How does a small helical binder hold a surface where tyrosine and proline rings lie among charges of both signs? That is the problem posed by our target, a bacterial transcription regulator PadR N-terminal domain-containing protein.

Target sequence: MMNAIDDVLEDAMNIQYKKGVLELCVLALLHQRDRYGYEVSELLSKTIELADGTVYPILRKLKTDGLVTTYLCEESGGPPRKYYSLTDLGRKTYAEDRADYLNFAKNIESILEETSK

Starting minibinder, 76 residues: MEGVTEEEFELMELSYYQALDIFAEYSSEKEIKRALRAFHRRVMKRNGLSREELEEILKKARVLYNAPKELLEIPN

This is the structural model for those sequences.
Amino acid sequence: MMNAIDDVLEDAMNIQYKKGVLELCVLALLHQRDRYGYEVSELLSKTIELADGTVYPILRKLKTDGLVTTYLCEESGGPPRKYYSLTDLGRKTYAEDRADYLNFAKNIESILEETSK
Amino acid sequence: MEGVTEEEFELMELSYYQALDIFAEYSSEKEIKRALRAFHRRVMKRNGLSREELEEILKKARVLYNAPKELLEIPN
């Protein structure tokens, strides 16, 4: 039955409804420290199944919006890496978006708790 | 990086590290080639690239990362 297999796979394919949350997650990872693009992709993929290269359009949008900057870093003898770093605006936006998300989640939790009685 | 757009660099980086992961994950040449073909097909589709365009990106990536050809090529 293809429908049962499709259902199992479709949680991974419903990534589109998570797009706004993915931006917040990228900001959160960069809030911890500067990271290169594939590193962000790899870290998110440990928790969320993502298509290859999904994070790069997000990172470009964040750069265009002034939330991140980039720099190249060559470790001695290693390959060059393009690192993403939060700007002051990026840190402020992250703090606001995180607070908004957590408030939304708290409100949802309240509804769920009230209906569990 | 001379002659490389930001989008080209992103594809070069993705291709390099994804290939390293594929080579680390699979033990047989057959499995590795299958995974690389599938990955490269997805990259071409998502980015609207011809095979020739992707091959040029992989060629640039081989130079940038000093990588062996087998790591960054579309398998037959």
């Amino acid at each position: 039955m293809m429908n049962a297999i499709d259902d199992v796979l479709e949680d991974a394919m419903n990534i589109q409804y998570k797009k706004g949350v993915l931006e917040l997650c990228v900001l959160a990872l960069l809030h911890q420290r500067d990271r290169y693009g594939y590193e962000v992709s790899e870290l998110l993929s440990k928790t969320i199944e993502l298509a290859d290269g999904t994070v790069y359009p997000i990172l470009r949008k964040l750069k265009t919006d002034g939330l991140v900057t980039t720099y190249l870093c060559e470790e001695s003898g290693g390959p060059p890496r393009k690192y993403y770093s939060l700007t002051d605006l990026g840190r402020k936006t992250y703090a606001e978006d995180r607070a908004d998300y957590l408030n939304f989640a708290k409100n949802i939790e309240s509804i769920l708790e009230e209906t569990s009685k | 990086m001379e002659g490389v757009t930001e989008e080209e660099f992103e594809l070069m980086e993705l291709s390099y590290y994804q290939a390293l992961d594929i080579f680390a994950e699979y033990s047989s040449e057959k499995e590795i080639k299958r995974a690389l073909r599938a990955f490269h097909r997805r990259v071409m589709k998502r980015n609207g690239l011809s095979r020739e365009e992707l091959e040029e990106i992989l060629k640039k990536a081989r130079v940038l990362y000093n990588a062996p050809k087998e790591l960054l090529e579309i398998p037959n």

Every structure and verdict here comes from computation, with nothing measured at the bench. Each mutant is made from, and compared with, the working design, our best so far. Residues belong to the binder unless marked as the target's.

L64, in helix 3, rests against target P80. If we built L64Y, would it beat the starting design?

Prediction: Most likely, yes. Y64 lies against target P79 and hydrogen-bonds to the backbone of target P80, so tyrosine seems to suit both the rings and the polar backbone of this loop. We keep L64Y.

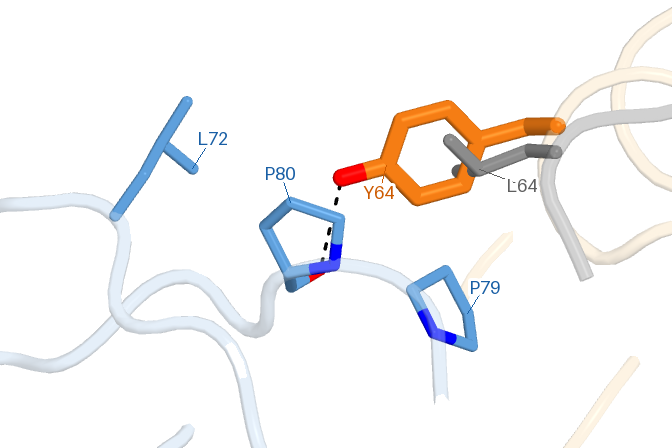
L64Y near target L72, P79 and P80, with the old side chain gray, the new one orange and target residues blue. Dashes in these pictures mark polar contacts in a single prediction; the text counts only contacts that most of the models share.

Q18, in helix 1, hydrogen-bonds to target Y38. Does Q18K damage binding?

Prediction: It doesn't; modelled binding improves. K18 forms a salt bridge with target D52, which apparently outweighs losing the old bond and R46's hydrogen bonds to target D52 and T54. Q18K joins the working design.

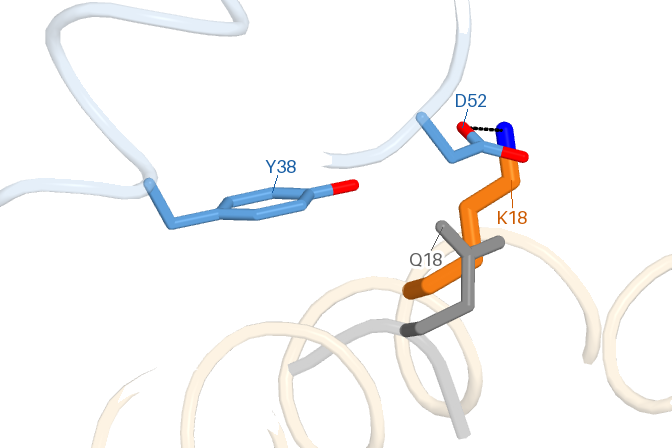
Q18K beside target Y38 and D52.

E70 sits in a loop, with no lasting target contact. True or false: would E70S favor binding?

Prediction: False; binding should be about the same. Serine makes no lasting contact either, probably because this position lies away from the interface. E70 stays.

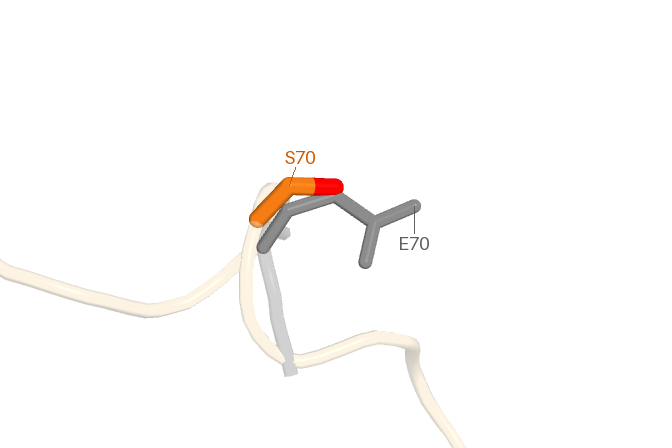
E70S, with no target residue close enough to draw.

Y64 now leans on target P79 and P80 and bonds to the latter's backbone. Would Y64N beat the working design?

Prediction: Probably not; it would fall far short. Asparagine only grazes target P79, suggesting that a polar group cannot serve here without the ring's reach and surface. Y64 stays.

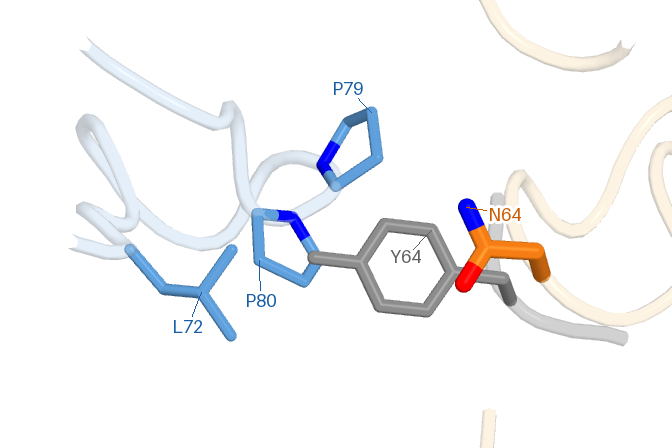
Y64N near target L72, P79 and P80.

R46, in helix 2, brushes the target from A51 to T54. Does R46E harm binding?

Prediction: It does; computed binding suffers. Glutamate skims target A51 and D52, and its negative charge plausibly repels that aspartate. We leave it behind.

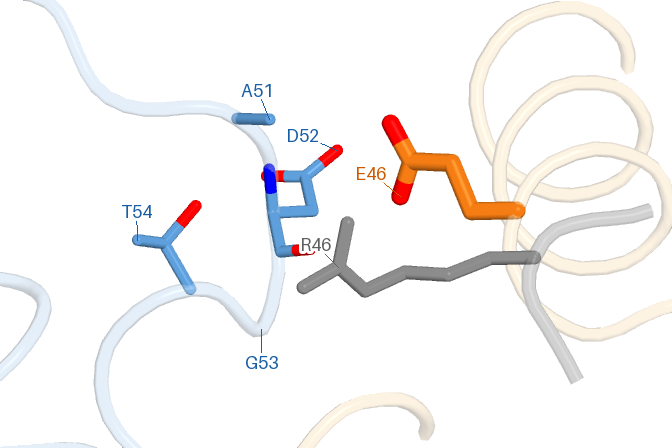
R46E alongside target A51, D52, G53 and T54.

In helix 1, E7 pairs with target R60, L14 nestles against target Y38, D52 and Y56, and K18 pairs with target D52. True or false: would E7R, L14Q and K18T together favor binding?

Prediction: False; they would strongly disfavor it. No reliable bound arrangement emerges, so we can neither read new contacts nor blame one mutation. None is kept.

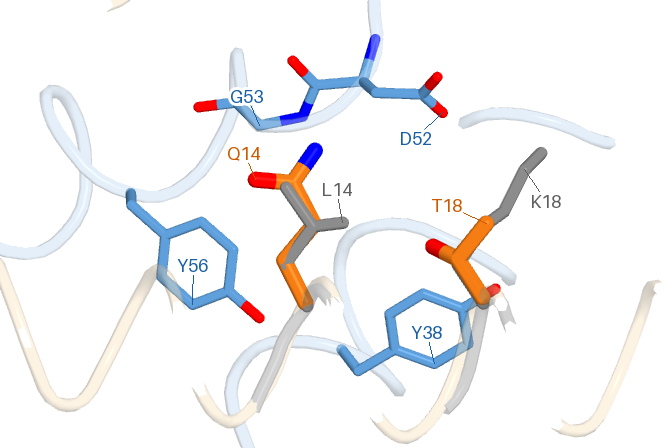
L14Q and K18T laid onto the earlier design's pose, near target Y38, D52, G53 and Y56.

F39, in helix 2, presses against target D52. Would an F39R mutant outdo the working design?

Prediction: Probably not; it would trail badly. Despite its opposite charge, arginine hardly meets target D52. E13 also loses its packing against target Y56, and Y64 against target P80, so the phenyl ring may help seat the binder as a whole. F39 remains.

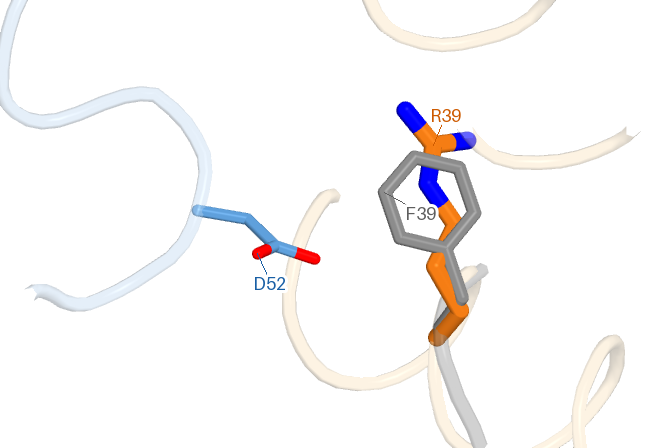
F39R next to target D52.

E10, in helix 1, lies against target Y56 and R60 and forms a salt bridge with that arginine. Does E10I damage binding?

Prediction: It does; expected binding suffers severely. The mutant's placement is too uncertain to describe, but isoleucine cannot form a salt bridge, a likely cause. We set it aside.

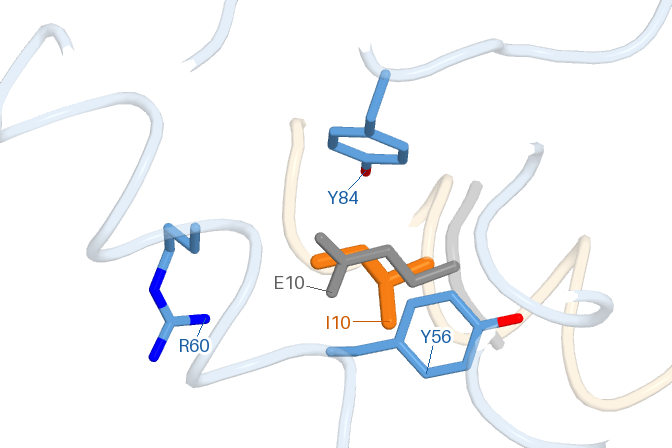
E10I among target Y56, R60 and Y84.

Return to K18 and its salt bridge with target D52. True or false: would K18N favor binding?

Prediction: False; modelled binding drops sharply. Asparagine only brushes target Y38 and D52, although L14 gains contact with target G53. Lysine's length and charge probably both matter, and K18 stays.

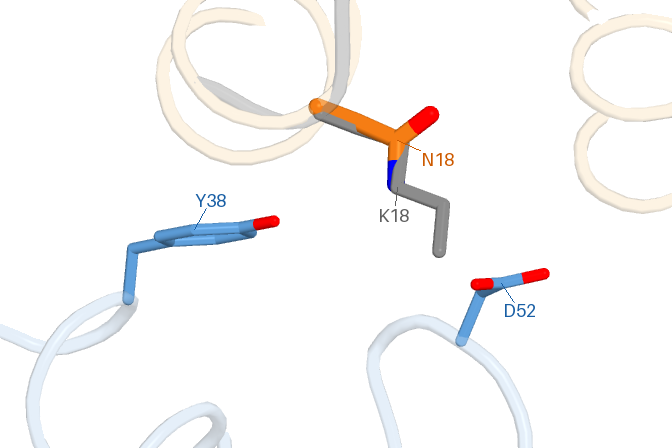
K18N beside target Y38 and D52.

L14 fits against target Y38, D52 and Y56. Assuming L14N were built, would it bind better?

Prediction: Probably not; it would fall well behind. Of those partners, asparagine keeps only target Y56, and Y64 stops packing against target P80. A polar amide seems a poor substitute for leucine's oily surface beside the tyrosines. We retain L14.

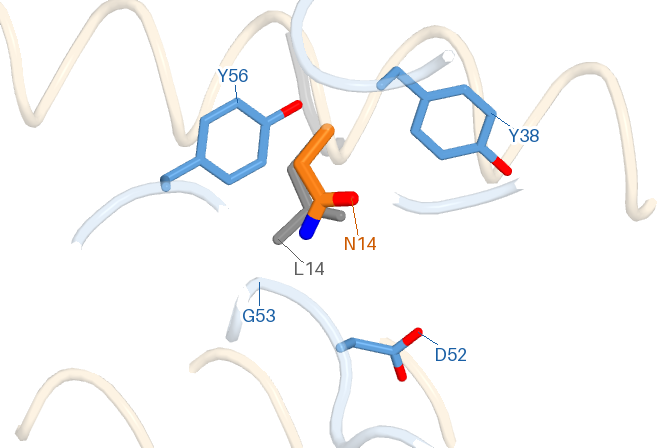
L14N near target Y38, D52, G53 and Y56.

E13, in helix 1, sits against target Y38 and Y56, hydrogen-bonding to the former's backbone and to the latter. Does E13N hurt binding?

Prediction: It does; computed binding suffers greatly. There is no dependable complex to inspect, but a shorter, neutral side chain may be unable to span both partners. E13 stays.

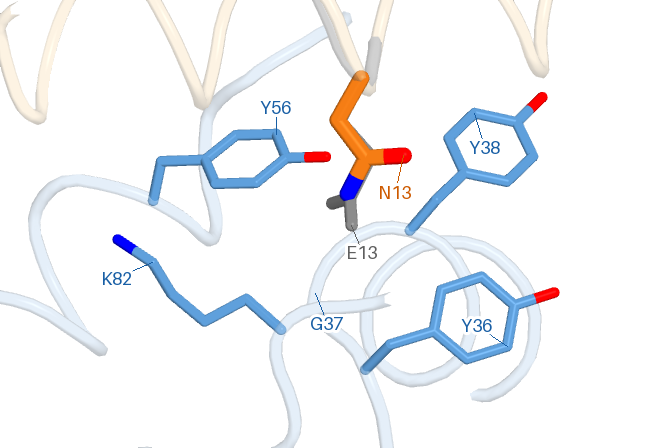
E13N laid onto the earlier design's pose, among target Y36, G37, Y38, Y56 and K82.

Consider again Y64, which holds target P79 and P80. True or false: would Y64K favor binding?

Prediction: False; it would heavily disfavor it. Lysine finds no lasting partner, and although Y16 now meets target P79, E6 loses its salt bridge to target K63. A flexible, charged chain evidently does not replace the ring, so we keep tyrosine.

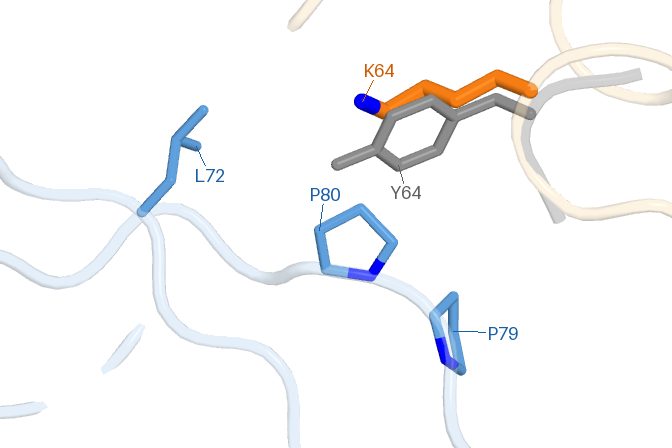
Y64K near target L72, P79 and P80.

L14 contacts target Y38, D52 and Y56, Y64 holds the target's proline pair, and K45, in helix 2, has no regular partner. Would a mutant combining L14E, K45H and Y64I come out ahead?

Prediction: Probably not; it would fall far short. E14 touches target Y56 and bonds to the backbone of target G53, H45 stays unengaged, and I64 meets target P80 without a hydrogen bond. Other contacts come and go. Lost packing at 14 and 64 is a reasonable suspect, but the effects cannot be separated. None carries forward.

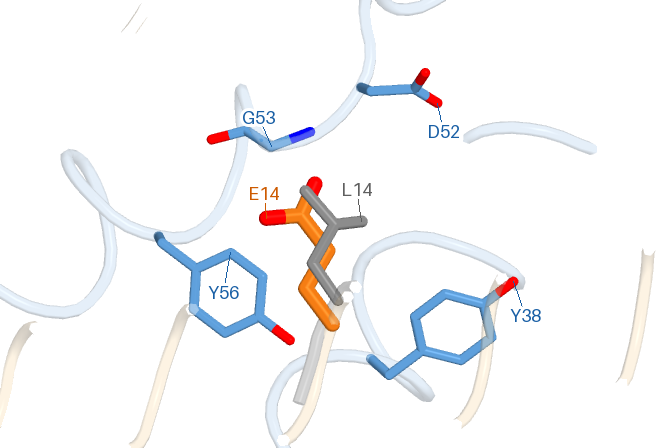
L14E near target Y38, D52, G53 and Y56.

E10 engages target Y56 and R60, while R46 skims target A51 to T54. D21, in helix 1, touches and hydrogen-bonds to target Y38, near the like charge of target E42. Do E10D, D21N and R46V together damage binding?

Prediction: They don't; modelled binding improves. D10 still touches target Y56 and forms salt bridges with target R60 and K82. N21 hydrogen-bonds to target Y38 and E42, and V46 leaves the interface. L14 and K18 gain packing, while E7 loses its salt bridge and Y64 its packing against target P80. Better charge pairing and relief of repulsion may both contribute, though no single mutation can take credit. We keep all three.

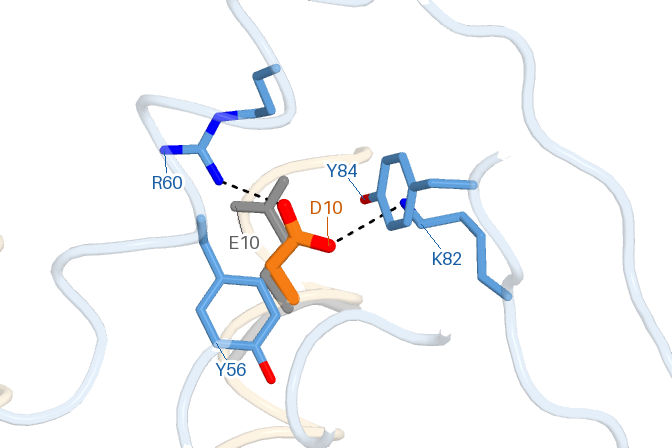
E10D among target Y56, R60, K82 and Y84.

L14 now touches target Y38, D52, G53 and Y56, K18 pairs with target D52, and Y64 engages target P79 and P80. True or false: would L14R, K18F and Y64F together favor binding?

Prediction: False; expected binding is far poorer, with no trustworthy placement. The mutant gives up a nonpolar side chain, a salt-bridging amine and a hydroxyl, any of which might matter. We keep none of these mutations.

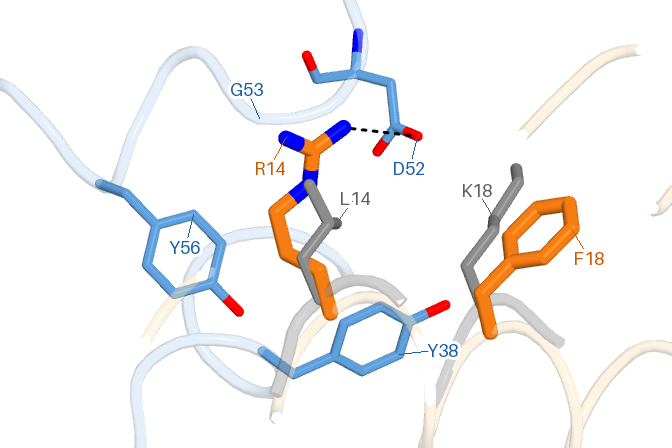
L14R and K18F near target Y38, D52, G53 and Y56.

F9, in helix 1, lies along target K82. If built, would F9Y beat the working design?

Prediction: Probably not; they'd be about even. Tyrosine preserves the packing and adds a hydrogen bond to the backbone of target K82. The contacts don't explain why this brings no gain. F9 stays.

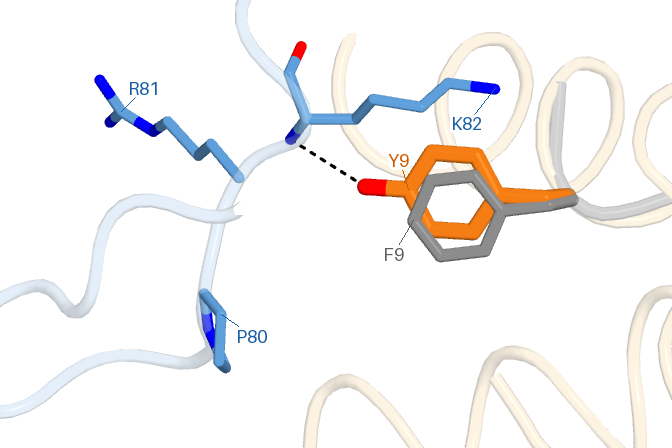
F9Y beside target P80, R81 and K82.

The best design in the series carries E10D, Q18K, D21N, R46V and L64Y. It is predicted to bind far better than the start, through a confidently modelled interface.

Its sequence: MEGVTEEEFDLMELSYYKALNIFAEYSSEKEIKRALRAFHRRVMKVNGLSREELEEILKKARVYYNAPKELLEIPN

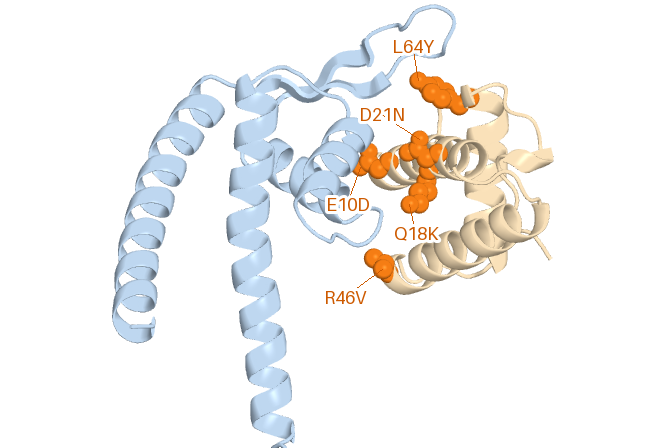
The final complex, with the target pale blue, the binder pale orange and side chains that differ from the start as orange spheres.

So what does this target want? Along helix 1, the predictions favor an acid at 10 facing target R60 and K82, glutamate at 13 and leucine at 14 against target Y38 and Y56, and lysine at 18 for target D52. A neutral amide at 21 appears to suit target E42, though it is tested only in combination. Beyond that helix, they favor phenylalanine at 39 and tyrosine at 64, the latter against the target's proline loop. The modelled interface also uses salt bridges from E6 and R42 and packing from Y17 and Y65, none of them varied here, plus an aromatic ring at 9.

The predictions argue against removing the charge at 10, 13 or 18, making 14 polar, putting arginine at 39, placing an acid at 46 near target D52, or trading the ring at 64 for a small polar or flexible charged side chain.